# Tuning a nanobody against a CobB/CobQ-like glutamine amidotransferase domain

The target is the CobB/CobQ-like glutamine amidotransferase domain-containing protein from Mogibacterium.

Target sequence: MNKLNITWCWPDILNLHGDRGNVMALVRIAEKMGLEAEVHKVVNFGDEIDLDNTDILLLNPGEFKSCEYIVNAFSRIKEDLDDYIYRGGVILAVGTTGASFGKTIRKLDGTAVTGLGYLDMECRERDSIVGDDLICKMRETGFDLNGSQIQVMDTFLNGDIALGDVEYGYGNCSYEDRREGARTENLIFTNMLGPVLVKNPWLAQELILWAMSSKGVMNLLKPDEGEFELERKSLECVRRYNQTKQNK

Starting nanobody: QVQLVESGGGSVQAGGSLRLSCAASGVTDSVGIMGWFRQAPGKQREFVAAIRLKTDKTYYADSVKGRFTITRDNAKNTMYLQMDSLKPEDTAVYYCNALSRRDGYLRKHYWGQGTQVTVSS

A model of the two together, with the target as the first chain:
Amino acid sequence: MNKLNITWCWPDILNLHGDRGNVMALVRIAEKMGLEAEVHKVVNFGDEIDLDNTDILLLNPGEFKSCEYIVNAFSRIKEDLDDYIYRGGVILAVGTTGASFGKTIRKLDGTAVTGLGYLDMECRERDSIVGDDLICKMRETGFDLNGSQIQVMDTFLNGDIALGDVEYGYGNCSYEDRREGARTENLIFTNMLGPVLVKNPWLAQELILWAMSSKGVMNLLKPDEGEFELERKSLECVRRYNQTKQNK
Amino acid sequence: QVQLVESGGGSVQAGGSLRLSCAASGVTDSVGIMGWFRQAPGKQREFVAAIRLKTDKTYYADSVKGRFTITRDNAKNTMYLQMDSLKPEDTAVYYCNALSRRDGYLRKHYWGQGTQVTVSS
């Protein structure tokens, strides 16, 4: 049985919205695909991160201040991280943790931190929280993704790197911009919560497919179409509700 | 400007061997890693093997470990992929790749034009 190695980064620190469901969704869906999921926790920022035995690197949302510590932790192994991404390693950064993978993290006090630089974007700390539903269409896959936003930062993209196009919600930086998240290679950032992989099991399946394709493993079971029926119905309910608000 | 030219592709029966070459020019210190990717018809391009230029640390996809060996010759600026115990599922176009990172800008990939490998049963 083929293994899926999930590195769960700093779960006691990056737990702002109770996002443990993301790792559980990856495990559950990997097992439905015929894989043995193995979860490796990285507990402290000083702990070793074994990228050679990682297929998916998961960073859940944390406080905005955590972004600088994330940058410092990965800067110590920057060559290994470069090589991980080069060979198709998957990274999911949810919410604030996405800022660590950008070029610039700008704090409210006017100071800035240089990020890891993989995503051509600047993230700016907000003085207020944006709360809303979020529905977007993921680029290249065409998936509809849904969840919620509890946003303490705005993200300003340079170039055509958005993860998806907003159908409803705030997205990266305004109701007018209509872009959500960012992507380069198999590194994705999303503002979407809920947890995002519980709400969108087709995204969890896609990330697993990316990870296993980069390893050359091609004979995966596909979950039955009916397996995600409740999640699809939930999406349609949210879509209808928000259409009713806009029509009023 | 990095330029990459692959050679050594061809047809072989299952169990056979091939050696691919990637002649590189314009490679500067900004290129940290080089590697091989492959793409079968109707499939996504997938990672095969890589070598970090300064340390010679190597990486392999699980599907090719123990069968393929990546090496390079610094004097000739050439990277090689020795492919042994070939299987029909190794049939693909193989691409040489170099990854450059300049002045804190986004990563830039340079690709060769590809070389066909066909493995018949």
């Amino acid at each position: 049985m083929n293994k899926l190695n999930i590195t769960w980064c700093w779960p006691d620190i990056l737990n702002l919205h109770g996002d443990r469901g993301n790792v559980m969704a990856l495990v559950r869906i990997a097992e439905k695909m015929g894989l043995e999921a193995e979860v490796h926790k990285v507990v402290n920022f000083g702990d070793e991160i074994d990228l050679d035995n990682t297929d998916i690197l998961l960073l859940n949302p944390g406080e905005f201040k955590s972004c600088e510590y994330i940058v410092n932790a990965f800067s110590r192994i920057k060559e290994d991280l470069d090589d991980y991404i080069y060979r198709g390693g998957v990274i999911l950064a949810v919410g604030t943790t996405g800022a660590s993978f950008g070029k610039t993290i700008r704090k409210l006090d006017g100071t800035a931190v240089t990020g890891l630089g993989y995503l051509d974007m600047e993230c700016r700390e907000r003085d207020s929280i944006v709360g809303d539903d979020l529905i977007c269409k993921m680029r290249e896959t065409g998936f509809d993704l849904n969840g919620s936003q509890i946003q303490v930062m705005d993200t300003f993209l340079n170039g055509d790197i958005a993860l998806g196009d907003v159908e409803y919600g705030y997205g990266n930086c305004s109701y007018e911009d209509r872009r959500e998240g960012a992507r380069t290679e198999n590194l994705i950032f999303t503002n979407m919560l809920g947890p995002v992989l519980v709400k969108n099991p087709w995204l969890a399946q896609e990330l697993i497919l990316w990870a296993m394709s980069s390893k050359g493993v091609m004979n995966l079971l596909k979950p039955d179409e009916g397996e995600f029926e409740l999640e699809r119905k939930s999406l349609e309910c949210v879509r209808r509700y928000n259409q009713t608000k806009q029509n009023k | 400007q990095v330029q990459l030219v692959e050679s050594g592709g061809g047809s072989v029966q299952a169990g056979g061997s091939l050696r691919l070459s990637c002649a590189a020019s314009g490679v500067t210190d900004s290129v940290g890693i080089m590697g091989w990717f492959r793409q079968a018809p109707g499939k996504q391009r997938e990672f095969v093997a890589a070598i970090r230029l300064k340390t010679d640390k190597t990486y392999y996809a699980d599907s090719v470990k123990g069968r393929f060996t990546i090496t390079r010759d610094n004097a000739k600026n050439t990277m090689y992929l020795q492919m042994d115990s070939l299987k029909p599922e190794d049939t693909a176009v193989y691409y040489c790749n170099a990854l450059s990172r300049r002045d804190g800008y986004l990563r830039k990939h340079y690709w060769g034009q590809g070389t066909q490998v066909t493995v018949s049963s």

The structures here are models, and every effect on binding is an estimate drawn from them that no experiment has yet tested.

## Step 1: G104D

The first mutation replaced G104 with aspartate in CDR3 of the nanobody (numbering runs sequentially along each chain). It was superior to the start by the score and predicted to be helpful, so D104 was carried into the working design. Neither the glycine nor the aspartate made a steady contact with the target. The contacts therefore don't explain the gain.

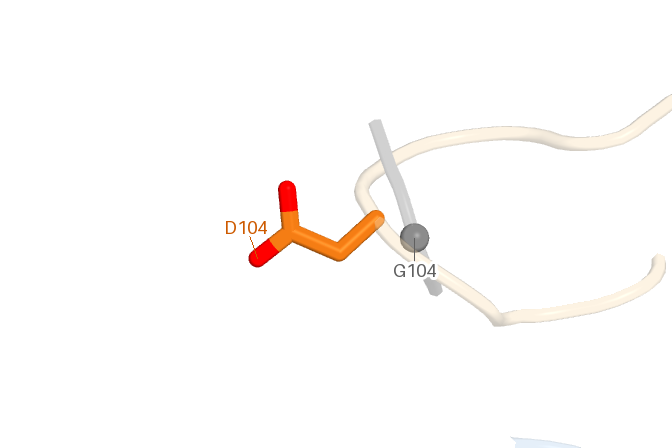
Close-up of G104D, with the old side chain in gray and the new one in orange; no target residue is close enough to be drawn. Dashes in these pictures mark polar contacts in a single prediction; the discussion ignores those that don't recur across predictions.

## Step 2: Y105Q

Next door in CDR3, Y105 became glutamine. The mutation was predicted to be harmless, neither gaining nor losing appreciably, and the working design kept Y105. The tyrosine had packed against T114 and G117 of the target, whereas Q105 made only slight contact with K103 and G117. Elsewhere, the binder's R52 lost its salt bridge with the target's E79. The likely inference is that the tyrosine ring contributed little here.

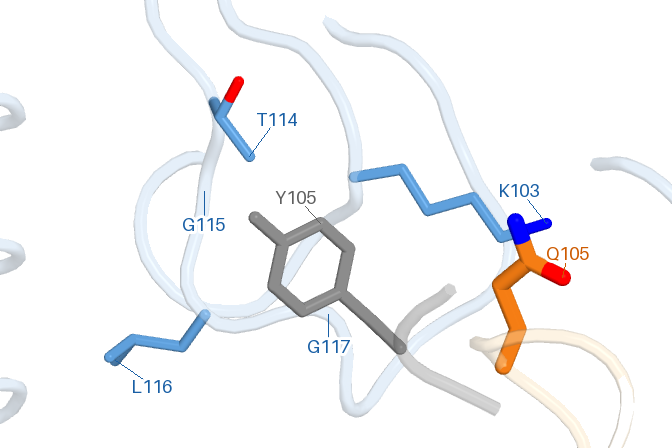
Close-up of Y105Q with target residues K103, T114, G115, L116 and G117.

## Step 3: H109Y

This mutation put tyrosine in place of H109, near the end of CDR3. By the score it was inferior to the working design, which stayed unchanged. H109 had packed on the target's Y86 and E185 and hydrogen-bonded to E185. Y109 kept the packing but lost the hydrogen bond. Two neighbors in the binder also lost contacts: L106 its packing on D120, and R107 its salt bridge with E185. Losing polar contact with the acidic E185 probably accounts for some of the predicted harm.

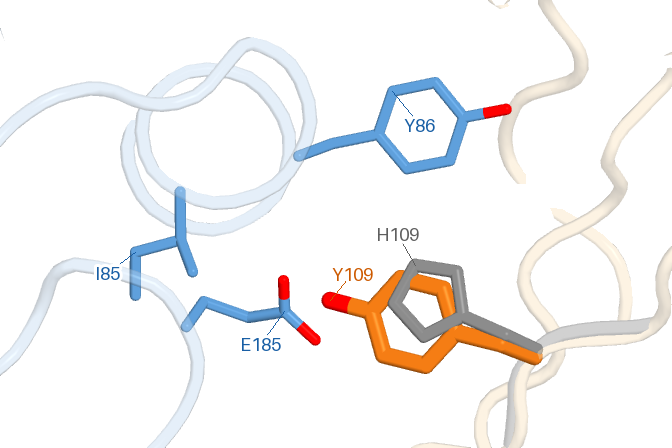
Close-up of H109Y with target residues I85, Y86 and E185.

## Step 4: Y59S and Y105H

Two mutations came together, Y59S in CDR2 and Y105H in CDR3. The pair was predicted to be very harmful, and neither was kept. Y59 had hydrogen-bonded to the target's D83 and packed on D83 and R87; S59 made no steady contact at all. H105 only grazed T114 and G117, where the tyrosine had packed. R52 gained a hydrogen bond to the backbone of E79, but I33 lost its packing on D83, K57 its salt bridge with D52, and D62 its packing on K215. Serine is probably too small to replace the tyrosine at position 59, though the pair doesn't isolate that effect.

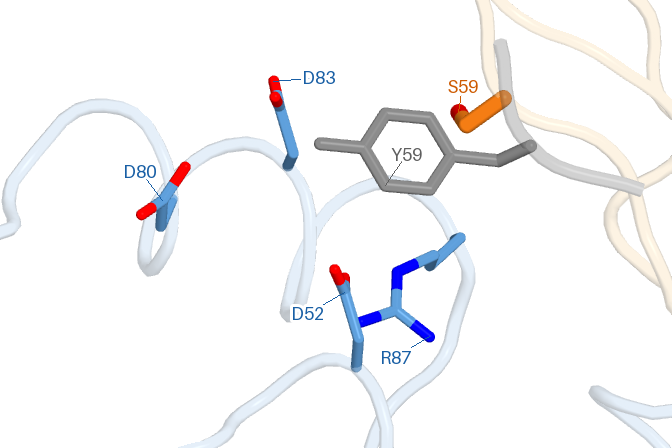
Close-up of Y59S with target residues D52, D80, D83 and R87.

## Step 5: R107I

Here a charged CDR3 residue, R107, became isoleucine. The score hardly moved: the mutation was predicted to be harmless, and the working design retained R107. The arginine had hydrogen-bonded to the backbone of D82, formed salt bridges with D82 and E185, and packed on I85 and Y118. I107 kept only the packing on Y118, and D62 lost its salt bridge with K215 elsewhere. Greasy contact with Y118 may have made up for the lost charge pairs.

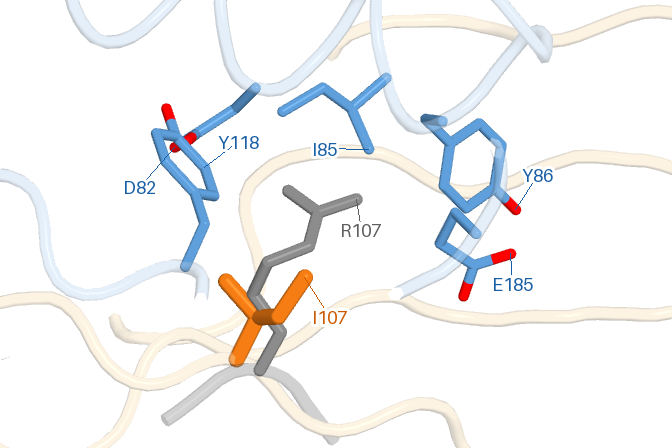
Close-up of R107I with target residues D82, I85, Y86, Y118 and E185.

## Step 6: G35E and Y59F

This step paired G35E in CDR1 with Y59F in CDR2. Together they were far inferior by the score, and the working design stood. The backbone of G35 had hydrogen-bonded to the target's Y86, while Y59 had its hydrogen bond to D83 and its packing on D83 and R87. The model of the variant settled on no reliable placement, so it has no new contacts to interpret. A large, negative glutamate probably suits this acidic stretch of the target poorly, but the share due to losing the hydroxyl of Y59 is unknown.

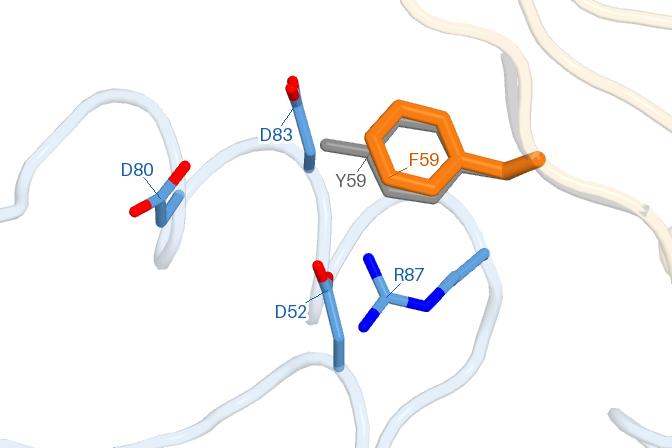
Close-up of Y59F, laid onto the earlier design's pose, with target residues D52, D80, D83 and R87.

## Step 7: K54S and L99M

K54S in CDR2 and L99M in CDR3 were tried as a pair. The pair was predicted to be helpful, and both mutations joined the working design. K54 had made no steady contact, and S54 only brushed E79. M99 packed on Y86 just as L99 had. R52 lost its salt bridge with E79, so the listed contacts don't account for the improvement, nor do they show which mutation mattered.

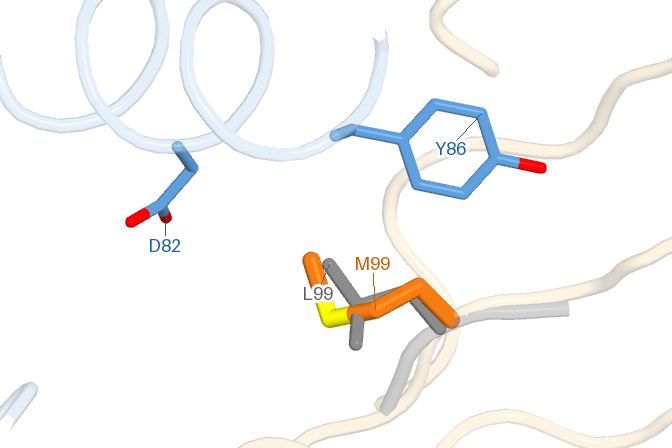
Close-up of L99M with target residues D82 and Y86.

## Step 8: R52L and D104N

R52L in CDR2 was combined with D104N, which altered the aspartate gained in the first step. The combination was predicted to be very harmful, and the working design kept R52 and D104. R52 had packed on E79 and paired its charge with D83, while D104 had no steady contact. No dependable pose emerged for the variant. Leucine can't offer a positive charge to these acidic residues, which may be the main fault, although D104N can't be excluded.

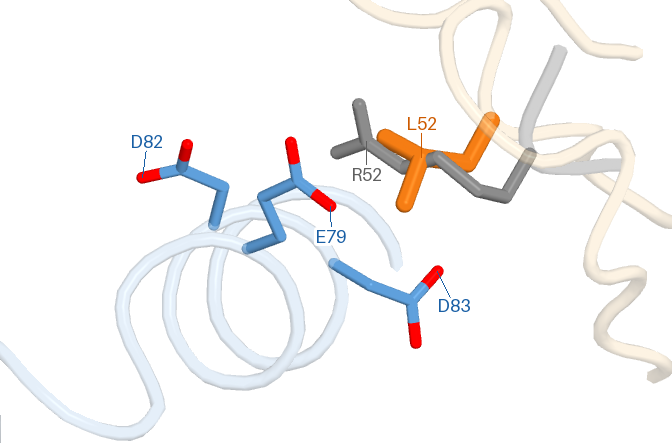
Close-up of R52L with target residues E79, D82 and D83.

## Step 9: S54N and H109F

S54N in CDR2 accompanied H109F in CDR3. The double mutant was inferior by the score and was set aside. N54 gained a hydrogen bond to E79. F109 still packed on Y86 but lost the histidine's hydrogen bond to E185. R107 gained a hydrogen bond to T184, yet lost its hydrogen bond to the backbone of D82, its packing on I85 and its salt bridge with E185. As with tyrosine at 109, an aromatic ring without the contact to E185 seems insufficient, though S54N may have contributed.

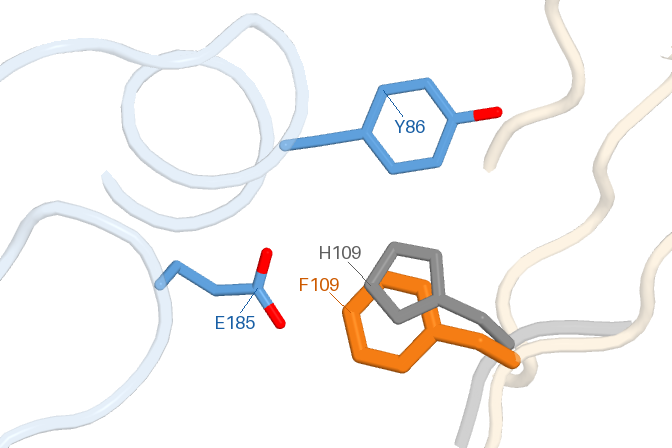
Close-up of H109F with target residues Y86 and E185.

## Step 10: A50I and A98Y

Two alanines were enlarged: A50I in CDR2 and A98Y in CDR3. The result was predicted to be very harmful, leaving the working design as it was. I50 kept the packing on Y86 and added D83, while residue 98 touched Y86 only lightly before and after. I33 gained packing on D82, and R52 gained salt bridges with E79 and D80. Against that, F47 lost its packing on Y86, and Y59 lost both its hydrogen bond to D83 and its packing there. The added bulk may have pushed these neighbors out of place.

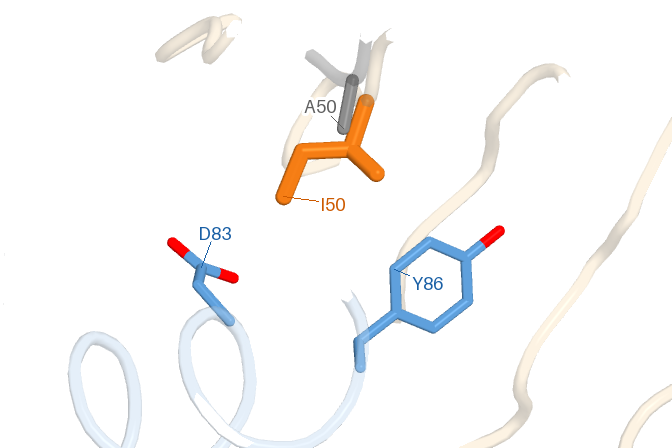
Close-up of A50I with target residues D83 and Y86.

## Step 11: K57R and Y59K

Both mutations, K57R and Y59K, fell in CDR2. The pair was far inferior by the score, and neither was adopted. K57 had formed a salt bridge with D52, and Y59 had its usual contacts with D83 and R87. The variant gave no trustworthy pose. Lysine lacks the aromatic ring of Y59 and would bring a positive charge near R87, a plausible problem, but K57R was never tested alone.

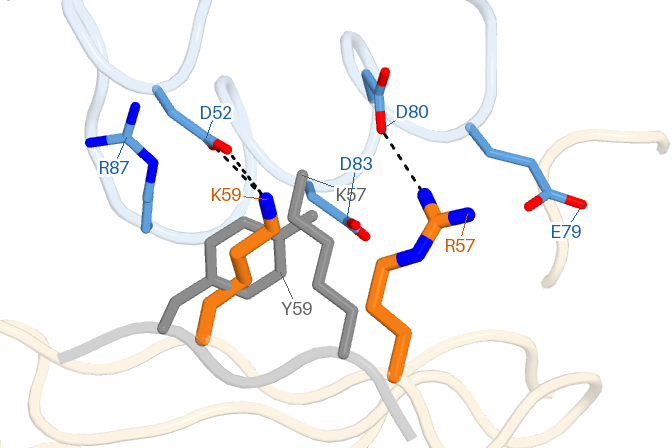
Close-up of Y59K and K57R with target residues D52, E79, D80, D83 and R87.

## Step 12: R52Y and R107Y

Two arginines, R52 in CDR2 and R107 in CDR3, became tyrosines. Together they were predicted to be very harmful, and both arginines stayed. Y52 packed on E79 and D82 and hydrogen-bonded to D82, but the salt bridge with D83 was gone. Y107 lost every steady contact. The whole pose shifted: Q44 packed on S213, Y59 exchanged its hydrogen bond to D83 for one to D80 and lost its packing on R87, and K57 lost its salt bridge with D52. Loss of positive charge at position 52 is a likely contributor.

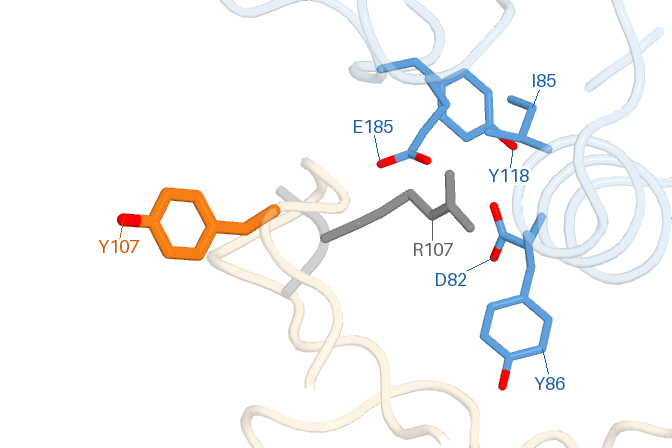
Close-up of R107Y with target residues D82, I85, Y86, Y118 and E185.

## Step 13: I33T

I33 in CDR1 became threonine. This was predicted to be harmful, and the working design kept isoleucine. T33 hydrogen-bonded to D83 and still packed on Y86. R52 gained a salt bridge with D80, and R101 moved away from the like-charged K78. However, L106 lost its packing on D120, and R107 its hydrogen bond to the backbone of D82. Threonine's smaller greasy surface probably suits Y86 less well.

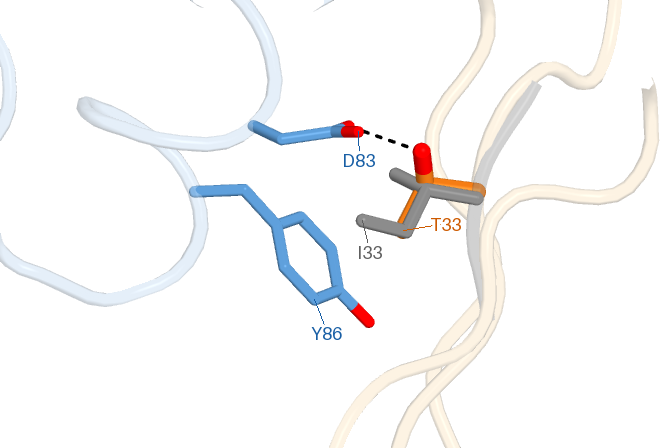
Close-up of I33T with target residues D83 and Y86.

## Step 14: Y105G and R107L

Y105G and R107L, both in CDR3, were made together. The pair was superior by the score and entered the working design. G105 merely grazed G117, giving up the tyrosine's packing. L107 kept the packing on Y118 but lost the arginine's contacts with D82, I85 and E185. Elsewhere, R52 formed a salt bridge with E79, M99 packed on D82, and D104 formed a salt bridge with K103. The new charge pairs may underlie the predicted gain, which can't be assigned to either mutation.

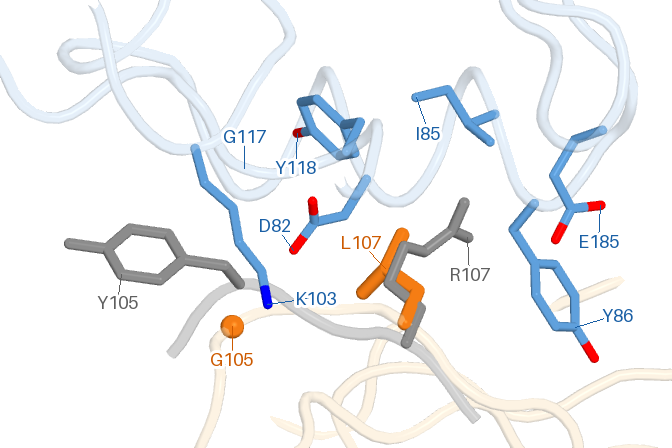
Close-up of R107L and Y105G with target residues D82, I85, Y86, K103, G117, Y118 and E185.

## Step 15: L106G and H109R

The last pair, again in CDR3, was L106G with H109R. It was predicted to be harmless, with no clear change, so L106 and H109 remained. L106 had packed on K103 and D120; G106 instead made a backbone-to-backbone hydrogen bond with G117. R109 kept the packing on Y86 and E185, formed a salt bridge with E185 and hydrogen-bonded to the backbone of Y86. R101 packed on K78, D104 on K103, and L107 on I85. The stronger charge pairing at 109 may have offset the loss of leucine's bulk.

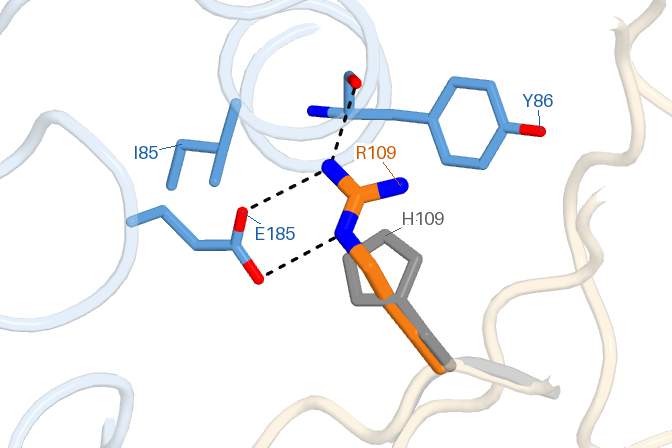
Close-up of H109R with target residues I85, Y86 and E185.

## The final design

The best design was the one reached in step 14, carrying K54S, L99M, G104D, Y105G and R107L. It is predicted to be far superior to the start.

Final nanobody: QVQLVESGGGSVQAGGSLRLSCAASGVTDSVGIMGWFRQAPGKQREFVAAIRLSTDKTYYADSVKGRFTITRDNAKNTMYLQMDSLKPEDTAVYYCNAMSRRDDGLLKHYWGQGTQVTVSS

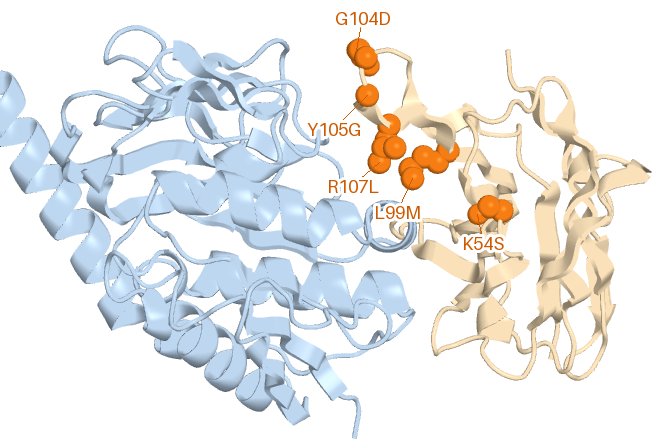
The whole final complex, with the target in pale blue, the binder in pale orange and the side chains that differ from the start as orange spheres.

## What this target wants from a binder

The predictions favor a binder that lays a greasy and aromatic surface around the target's Y86 and places positive charge beside its acidic stretch, E79 to D83. I33 serves the first need, and its change to threonine alone was predicted to be harmful. R52 serves the second: both uncharged replacements scored far worse, though each had a partner. Y59 appears to need both its ring and its hydroxyl, since serine, phenylalanine and lysine all fared very badly, again always in pairs.

At 109, a side chain that packs on Y86 and also makes a polar contact with E185 is favored. Histidine does this, and arginine was tolerated alongside L106G. Position 107 accepts isoleucine, and leucine was part of a helpful pair, so its charge seems dispensable; tyrosine appeared only in a very harmful pair. Position 105 needs no large side chain. Aspartate at 104 is favored, and may help by pairing with K103.

The predictions advise against adding bulk at A50 and A98 together, or a large acid at G35, with the caution that neither A50I, A98Y nor G35E was tested alone.